Scientist: The target is the protein-export chaperone SecB from Porphyromonas: MAGQGKAATFTLKSYRFLQVSMDFEAQEGATLSVSFDPYGEYSKATGEYKLRLITRVSSEEKEFISTTLQVVFGFTEPIELSEIPDYFYPNCMAIVFPYVRSFLSTLSLQANVPPIILPIINFSDLQGLLKRNTKEVE

The starting binder is an antibody Fv: VH: QVQLVQSGAEVKKPGASVKVSCKASGYNFLTYNINWVRQAPGQGLEWMGEIIPLDGNTYYDEKFQGRVTMTRDTSISTAYMELSRLRSDDTAVYYCARTGIGSGSALLYWGQGTTVTVSS VL: DIQMTQSPSFLSASVGDRVTITCRASQSVSSFLAWYQQKPEKAPKRLIYKASTLSSGVPSRFSGSGSGTEFTLTISSLQPEDFATYYCQQQYKLPPTFGQGTKLEIK

Computed backbone of the complex, before any changes:
């Protein structure tokens, strides 16, 4: 995991859900798929990295649930975007995914439908996509 | 039912600008990226850029940086692509396309295409 | 930019044939590769994404395989409606580049 960028300490500062959409009329017995669209914004001036993680639950290319989670991470020192260590990208998503899992379980329980239990996810495959989708801001 | 409906064909002179619209329906416009892809006559597909409707962030191919502007109007679920300082080699069919569900899903829904002809 | 090179550029085959189209990336794109079919004067249609996942509604005679730098699209038994131009596209890095296309003609 380590060794591909400058070693840096970062902390989770805050999170909030920006958007939630749920349609519980999904077909019974359908195999559900979970997918993600990650985006990032980094400010060298503040050392803050803002992750936006879109999580989607679908079956047969029909989306039933989506959430947009915004998360702010802070680096202990301001570094260049290119110096963000490679391990940050999968780890920042993995750190916050339990919030998404808990949110969906809570909502399905409150809606009195079978609980939606998201699987364990390996975010290493999304590292390149998050880097691609990271934009430097002032 | 997801649909992307583009504006009609345009004929322009060199040096002019063109703005193509792409009206989306049948899904949550805010949470899916819109890509713009063009195809010159008899040629292959060329990616131009994409826009994220939620916050309006854009990513452009370097080839078009400085000449292309991608925008959206969330109140009418419409994306726009404007290409300025047109040249004859900008003659092409311009497509908008929406991503599929999740990362790596590529371009699932496509508009019908807008033919832009640039001639003196 | 990641260059995507398809081979062959042109292929002629008979109905019922098994055909294979190859797409090569200049650097690894992991499994982030899609295949499109385009018929004359129509928009492209996504056939396969993530190298091997078949799009909903696409006939099972289409399949994709590969990872890293080498990918294939296979049509197991060619049908008359499969004559078209086929494109690959990598989705790993910006710009998400297309291959140059493979025109498939049926004898």
């Amino acid at each position: 995991m380590a060794g591909q960028g400058k070693a840096a300490t970062f902390t989770l500062k805050s999170y909030r859900f920006l958007q939630v959409s749920m349609d519980f009329e999904a077909q019974e017995g359908a195999t559900l798929s979970v997918s993600f669209d990650p985006y990032g914004e980094y400010s060298k001036a503040t050392g803050e990295y803002k992750l936006r993680l879109i999580t989607r639950v679908s079956s047969e290319e029909k989306e039933f649930i989506s959430t947009t989670l915004q998360v702010v991470f802070g680096f202990t020192e301001p570094i260049e975007l290119s110096e963000i260590p490679d391990y940050f990208y999968p780890n920042c998503m993995a750190i916050v995914f339990p919030y998404v899992r808990s949110f969906l379980s809570t909502l399905s329980l409150q809606a009195n439908v079978p609980p939606i239990i998201l699987p364990i996810i390996n975010f290493s495959d999304l590292q390149g996509l998050l880097k691609r989708n990271t934009k430097e801001v002032e | 039912q997801v649909q992307l409906v583009q504006s009609g064909a345009e004929v322009k002179k060199p040096g002019a600008s063109v703005k193509v619209s792409c009206k989306a329906s049948g899904y949550n416009f805010l949470t899916y990226n819109i890509n713009w892809v063009r195809q010159a006559p008899g040629q292959g597909l060329e990616w131009m850029g994409e826009i994220i409707p939620l916050d309006g962030n854009t990513y452009y191919d370097e080839k078009f940086q400085g000449r292309v502007t991608m925008t959206r109007d969330t109140s009418i679920s419409t994306a726009y692509m404007e290409l300025s300082r047109l040249r004859s080699d900008d003659t092409a069919v311009y497509y908008c396309a929406r991503t599929g569900i999740g990362s790596g899903s590529a371009l699932l829904y496509w508009g019908q295409g807008t033919t832009v002809t640039v001639s003196s | 930019d990641i260059q995507m090179t398809q081979s062959p550029s042109f292929l002629s085959a008979s109905v019922g044939d098994r055909v294979t189209i190859t797409c090569r990336a200049s650097q690894s794109v992991s499994s982030f590769l899609a295949w499109y079919q385009q018929k004359p004067e129509k928009a492209p249609k996504r056939l396969i994404y993530k190298a091997s996942t078949l799009s909903s509604g696409v006939p099972s005679r289409f399949s994709g395989s590969g990872s890293g730098t080498e990918f294939t699209l296979t049509i197991s038994s060619l049908q008359p409606e499969d004559f078209a131009t086929y494109y690959c596209q990598q989705q790993y890095k910006l710009p998400p580049t297309f291959g140059q296309g493979t025109k498939l003609e049926i004898k």

What does the site look like?

Colleague: It spans a sheet carrying Tyr39, Arg52, Arg56 and Glu63, a loop with Glu61, and a helix with Leu129 and Arg132. The heavy chain covers the sheet, and both chains reach the loop and helix. Binder residues are marked HC or LC for heavy or light chain, unmarked residues are the target's, and numbering is sequential along each chain. All structures and binding effects here are computed predictions, not measurements.

Scientist: What's the likely effect of LC Y92W?

Colleague: Likely no real change, so the starting design remains our reference, the best so far. LC Tyr92 in CDR-L3 only grazes Arg132, and tryptophan finds no lasting contact. The larger ring seems to have nothing to rest against.

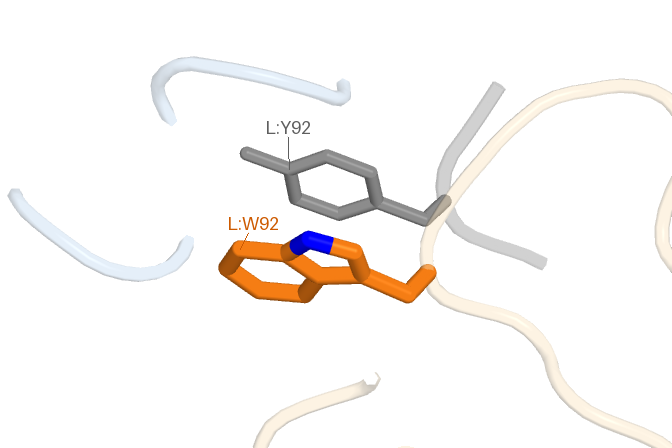
LC Y92W is shown with the old side chain gray and the new one orange; target residues, blue in close-ups, are too distant to appear here. Only one of the repeated predictions is pictured each time, with dashes for its possible hydrogen bonds; a bond that most other predictions lack is treated as absent in the text.

Scientist: Will HC N28S let the binder engage the target more strongly?

Colleague: No, about as strongly in the prediction, so the reference stands. Either residue at this CDR-H1 position just brushes Gln19. Elsewhere, CDR-H2 gains contacts with Arg52 and Lys135 while HC Glu50 loses its salt bridge to Arg132, changes that may offset each other.

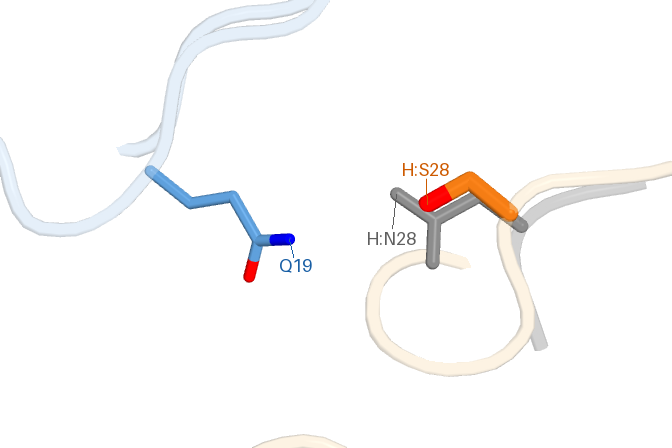
HC N28S is shown beside Gln19.

Scientist: Is the HC T31W candidate predicted to bind more strongly?

Colleague: No, it appears to bind far more weakly. HC Thr31 in CDR-H1 rests against Gln19, and its backbone hydrogen-bonds to Arg56. With tryptophan the complex cannot be modelled reliably, so crowding by the bulky indole is only an inference.

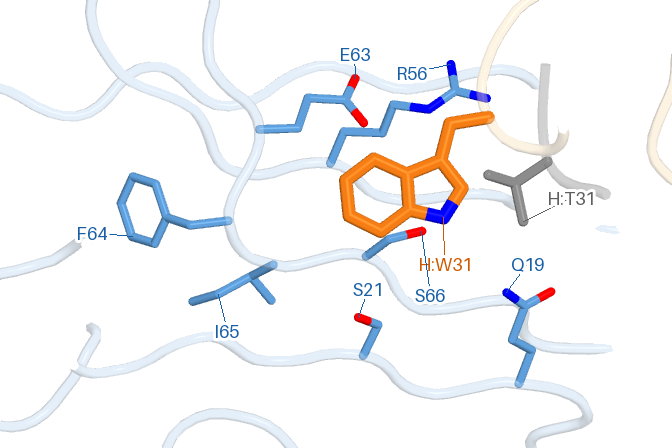
HC T31W is shown with target residues including Gln19, Arg56 and Glu63.

Scientist: Does LC S56G represent an improvement in binding?

Colleague: No, predicted binding is neither better nor worse, and serine stays. LC Ser56 in CDR-L2 lies against Glu61, whereas glycine has no side chain and keeps no regular contact. That small interaction apparently contributes little.

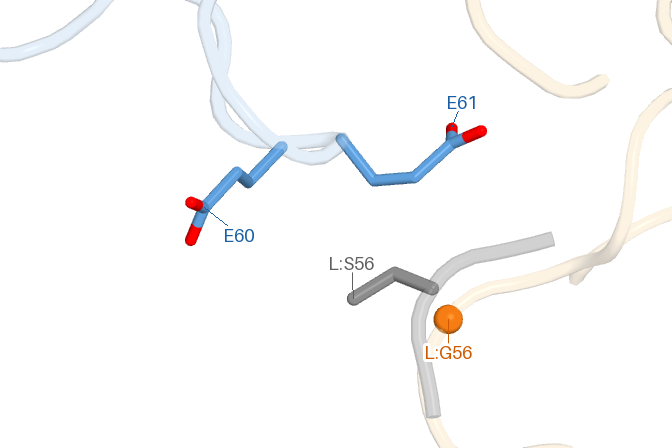
LC S56G is shown near Glu60 and Glu61.

Scientist: Is HC Y59S favourable or unfavourable for binding?

Colleague: Favourable, by prediction, and this candidate becomes the reference. HC Tyr59 in CDR-H2 hydrogen-bonds to the backbone of Asn133. Serine makes no persistent contact, and the salt bridge from HC Glu50 to Arg132 also disappears. These losses don't explain the gain, though a smaller residue might let the binder settle more comfortably beside the helix.

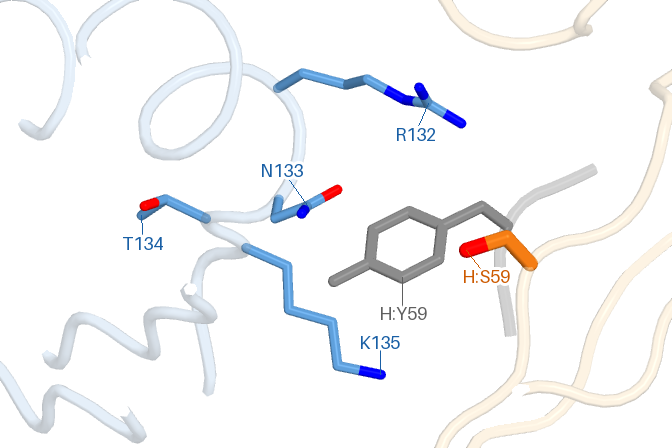
HC Y59S is shown with Arg132, Asn133, Thr134 and Lys135.

Scientist: What is HC T31Y likely to do?

Colleague: A large loss in binding is predicted. In this reference, HC Thr31 touches Gln19 and Ile54 and hydrogen-bonds to Arg56 through both backbone and side chain. Tyrosine keeps Gln19 and the backbone bond but loses the rest, although LC Phe32 now meets Asp125. Taken with tryptophan, this suggests a niche that suits a compact residue with its hydroxyl near the backbone.

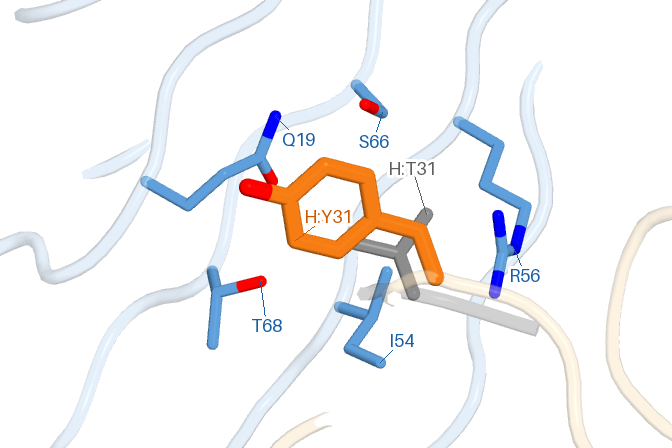
HC T31Y is shown with target residues including Gln19, Ile54 and Arg56.

Scientist: Will LC K93E make the binder hold the target more strongly?

Colleague: No, it is expected to hold about as strongly, so lysine stays. Both residues at this CDR-L3 position only skim Arg132. Swapping a positive charge for a negative one near arginine sounds attractive, but no salt bridge appears, perhaps because the side chains scarcely meet.

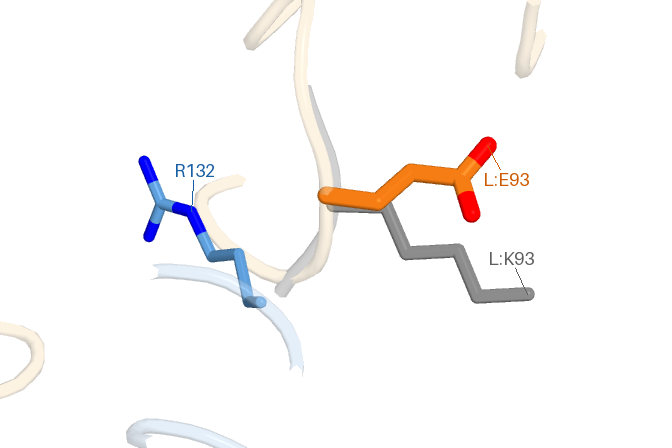
LC K93E is shown beside Arg132.

Scientist: Is the HC Y32L candidate predicted to bind more tightly?

Colleague: No, it is predicted to be much weaker. HC Tyr32 in CDR-H1 lies against Arg56 and Glu63 and hydrogen-bonds to both. The leucine candidate has no trustworthy placement on the target. Leucine lacks both the flat ring and the hydroxyl, which plausibly makes it a poor partner for that charged pair.

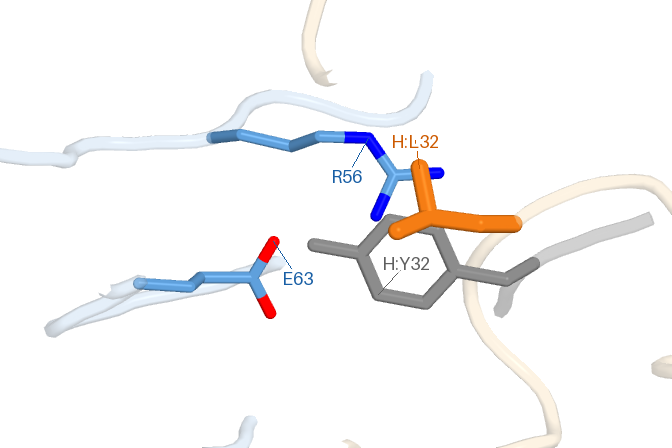
HC Y32L is shown with Arg56 and Glu63.

Scientist: Does HC S105M improve binding?

Colleague: Yes, it is a predicted improvement, and it joins HC Y59S in the reference. HC Ser105 in CDR-H3 has no stable partner, while methionine reaches Arg132. Its long, flexible, nonpolar side chain may suit the hydrocarbon stretch of arginine. The loop's other contacts shift too: HC Ile101 gains a backbone hydrogen bond to Glu61, and HC Ser103 gives up its backbone bond to Phe36 and its contact with Leu129.

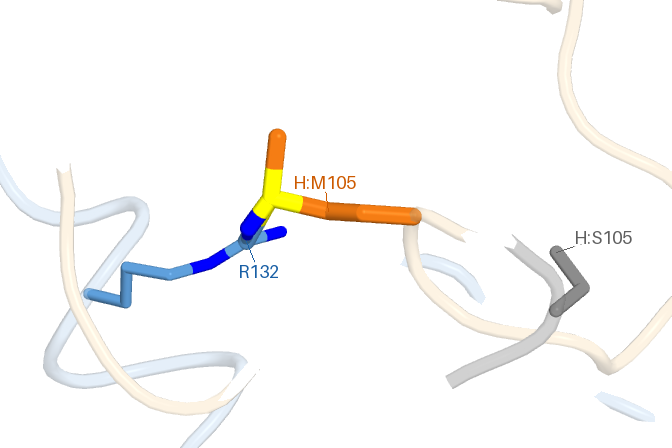
HC S105M is shown by Arg132, with the old binder laid onto the new pose.

Scientist: Would you call HC G102H favourable or unfavourable?

Colleague: Strongly unfavourable in the prediction. HC Gly102 in CDR-H3 hardly reaches Ser35. Histidine adds a hydrogen bond to Ser58, and the backbone of HC Ile101 adds one to Ser35, so the contacts don't account for the loss. Glycine may permit a loop shape that larger residues strain.

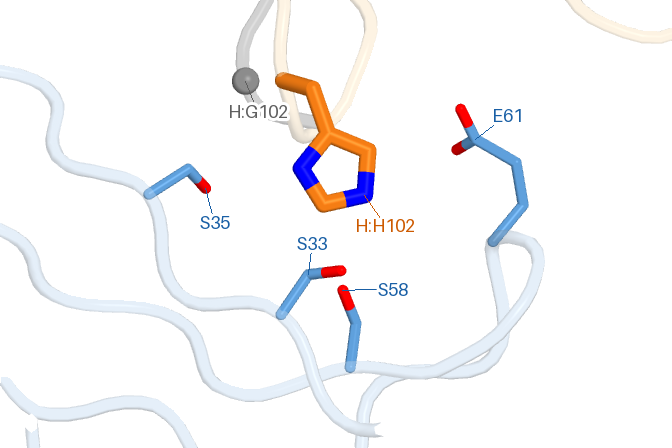
HC G102H is shown with Ser33, Ser35, Ser58 and Glu61.

Scientist: What's the likely effect of HC I101D?

Colleague: A large predicted loss in binding. HC Ile101 in CDR-H3 nestles among Arg56, Ser58, Glu61 and Glu63. Aspartate forfeits that packing and the backbone bond to Glu61, and puts a negative charge near Glu63. Packing by HC Asp55 and HC Leu108 also goes, although HC Asn28 gains a hydrogen bond to Ser66. Lost packing and repulsion probably both hurt.

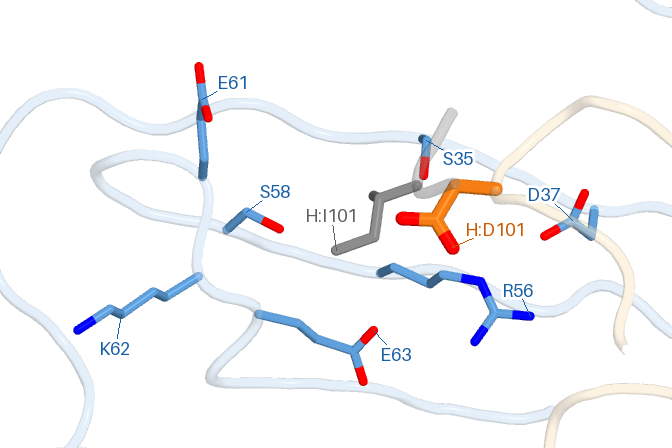
HC I101D is shown with target residues including Arg56, Ser58, Glu61 and Glu63.

Scientist: Will HC G100K let the binder engage more strongly?

Colleague: No, far less strongly, as modelled. HC Gly100 in CDR-H3 makes only a glancing contact with Glu61. Lysine would complement that charge, but the candidate yields no dependable bound structure. There may be too little room for a long side chain.

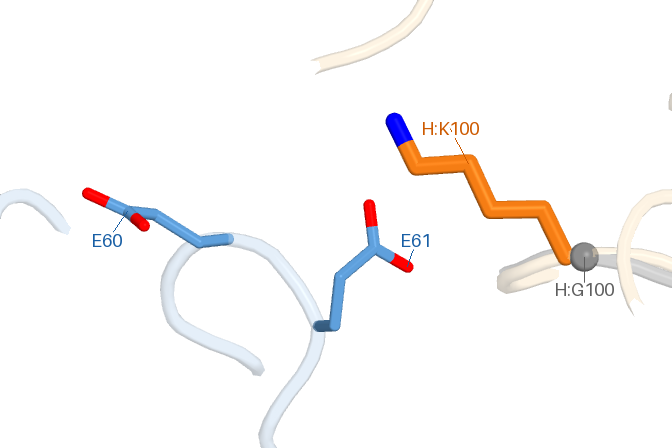
HC G100K is shown near Glu60 and Glu61.

Scientist: Is stronger binding predicted for LC L94Y?

Colleague: No, it appears comparable, and leucine is kept. LC Leu94 in CDR-L3 leans on Arg132, and tyrosine does the same. Either an aliphatic or an aromatic surface seems adequate here.

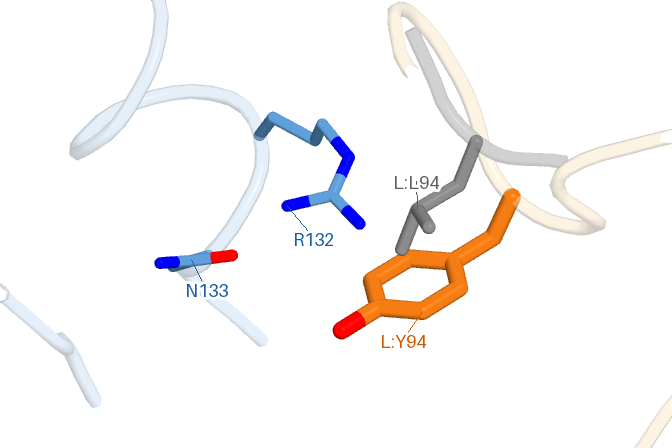
LC L94Y is shown with Arg132 and Asn133.

Scientist: Is the HC L108D candidate an improvement?

Colleague: No, a large predicted regression. HC Leu108 in CDR-H3 sits against Glu61, while aspartate holds no consistent contact. HC Ile101 loses its Ser58 contact and its backbone bond to Glu61, and new hydrogen bonds from HC Asn57 and LC Ser56 apparently don't compensate. An acid facing the target's acidic loop may unsettle CDR-H3.

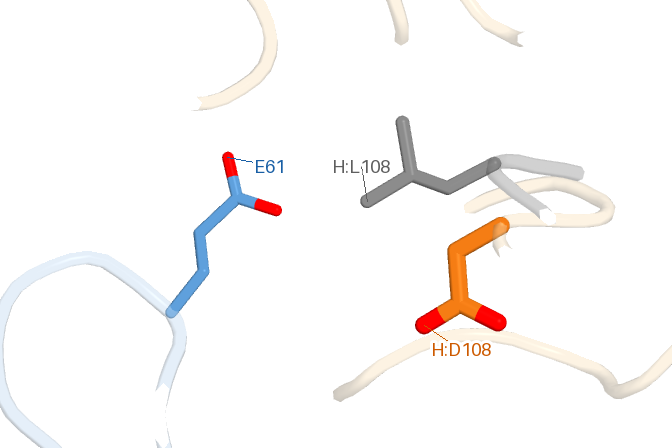
HC L108D is shown beside Glu61.

Scientist: Is HC I52L favourable or unfavourable?

Colleague: Strongly favourable for predicted binding, and it is carried into the reference. Both isomers at this CDR-H2 position rest on Tyr39, but leucine branches farther from the backbone. HC Met105 now also reaches Asp37 and Leu129, and LC Gln91 gains a hydrogen bond to Arg132, while HC Asn33 stops packing against Tyr39. The altered shape may seat the wider interface better.

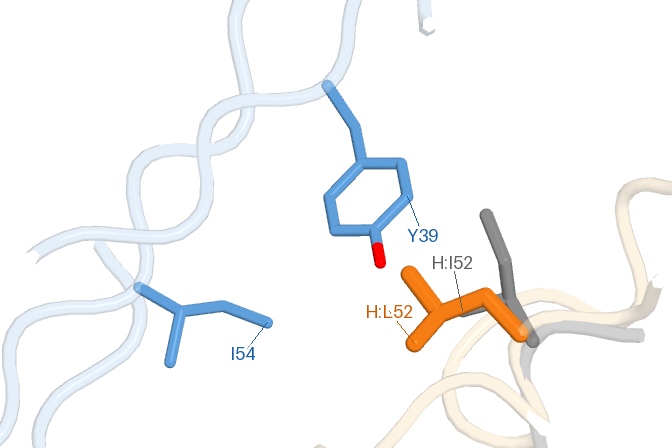
HC I52L is shown with Tyr39 and Ile54.

Scientist: What's the likely effect of HC G100K on this reference?

Colleague: Again a large loss in predicted binding. Where glycine only brushes Glu61, lysine this time forms a salt bridge with it. However, HC Ile101 loses Glu63, HC Met105 loses Asp37, and LC Gln91 loses its backbone bond to Arg132. Accommodating lysine seems to cost more than the charge pair returns.

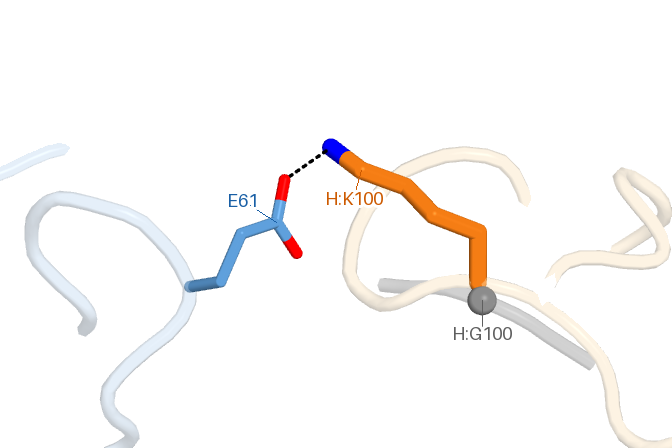
HC G100K is shown beside Glu61.

Scientist: Will HC G102Y strengthen engagement of the target?

Colleague: No, computed binding is far weaker. In place of glycine's faint contact with Ser35, tyrosine lies against Ser33 and Ser58 and hydrogen-bonds to Ser58 and the backbone of Ser59. Meanwhile HC Asn57 loses its bond to Glu41, HC Met105 leaves Asp37, and LC Gln91 loses a bond to Arg132. As with histidine, local gains may come at the expense of loop shape.

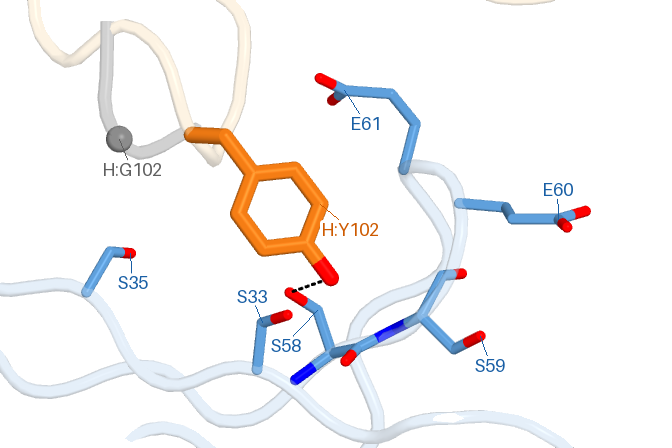
HC G102Y is shown with target residues including Ser33, Ser35, Ser58 and Ser59.

Scientist: Which design is best overall?

Colleague: The one combining HC Y59S, HC S105M and HC I52L. It is predicted to bind far better than the start, and its interface is modelled with confidence. Its sequence is: VH: QVQLVQSGAEVKKPGASVKVSCKASGYNFLTYNINWVRQAPGQGLEWMGEILPLDGNTSYDEKFQGRVTMTRDTSISTAYMELSRLRSDDTAVYYCARTGIGSGMALLYWGQGTTVTVSS VL: DIQMTQSPSFLSASVGDRVTITCRASQSVSSFLAWYQQKPEKAPKRLIYKASTLSSGVPSRFSGSGSGTEFTLTISSLQPEDFATYYCQQQYKLPPTFGQGTKLEIK

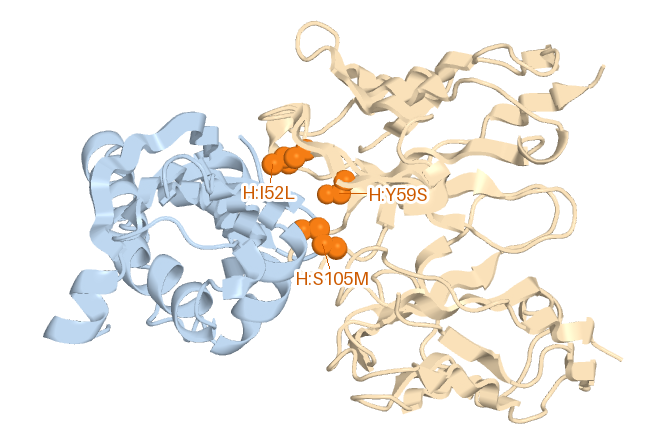
The whole final complex is shown with the target pale blue, the binder pale orange and the side chains that differ from the start as orange spheres.

Scientist: So what does this target want from a binder?

Colleague: Around Arg56 and Glu63, the predictions favor a compact hydroxyl residue, HC Thr31, beside a hydrogen-bonding aromatic, HC Tyr32. They also favor nonpolar side chains against this charged surface: HC Ile101 and HC Leu108 by Glu61, and a long, flexible HC Met105 across Asp37, Leu129 and Arg132. In CDR-H2 they prefer HC Leu52 on Tyr39 and a small HC Ser59. Salt bridges from HC Glu50 to Arg132, HC Asp55 to Arg52 and LC Arg46 to Glu61 are present in the final model, though no substitution tests them directly.

The substitutions at HC Asn28, LC Ser56 and LC Tyr92 through LC Leu94 make little predicted difference. The predictions argue against large rings replacing HC Thr31, leucine replacing HC Tyr32, and acids replacing HC Ile101 or HC Leu108. They favor keeping HC Gly100 and HC Gly102, even where a larger residue offers a new salt bridge or hydrogen bond.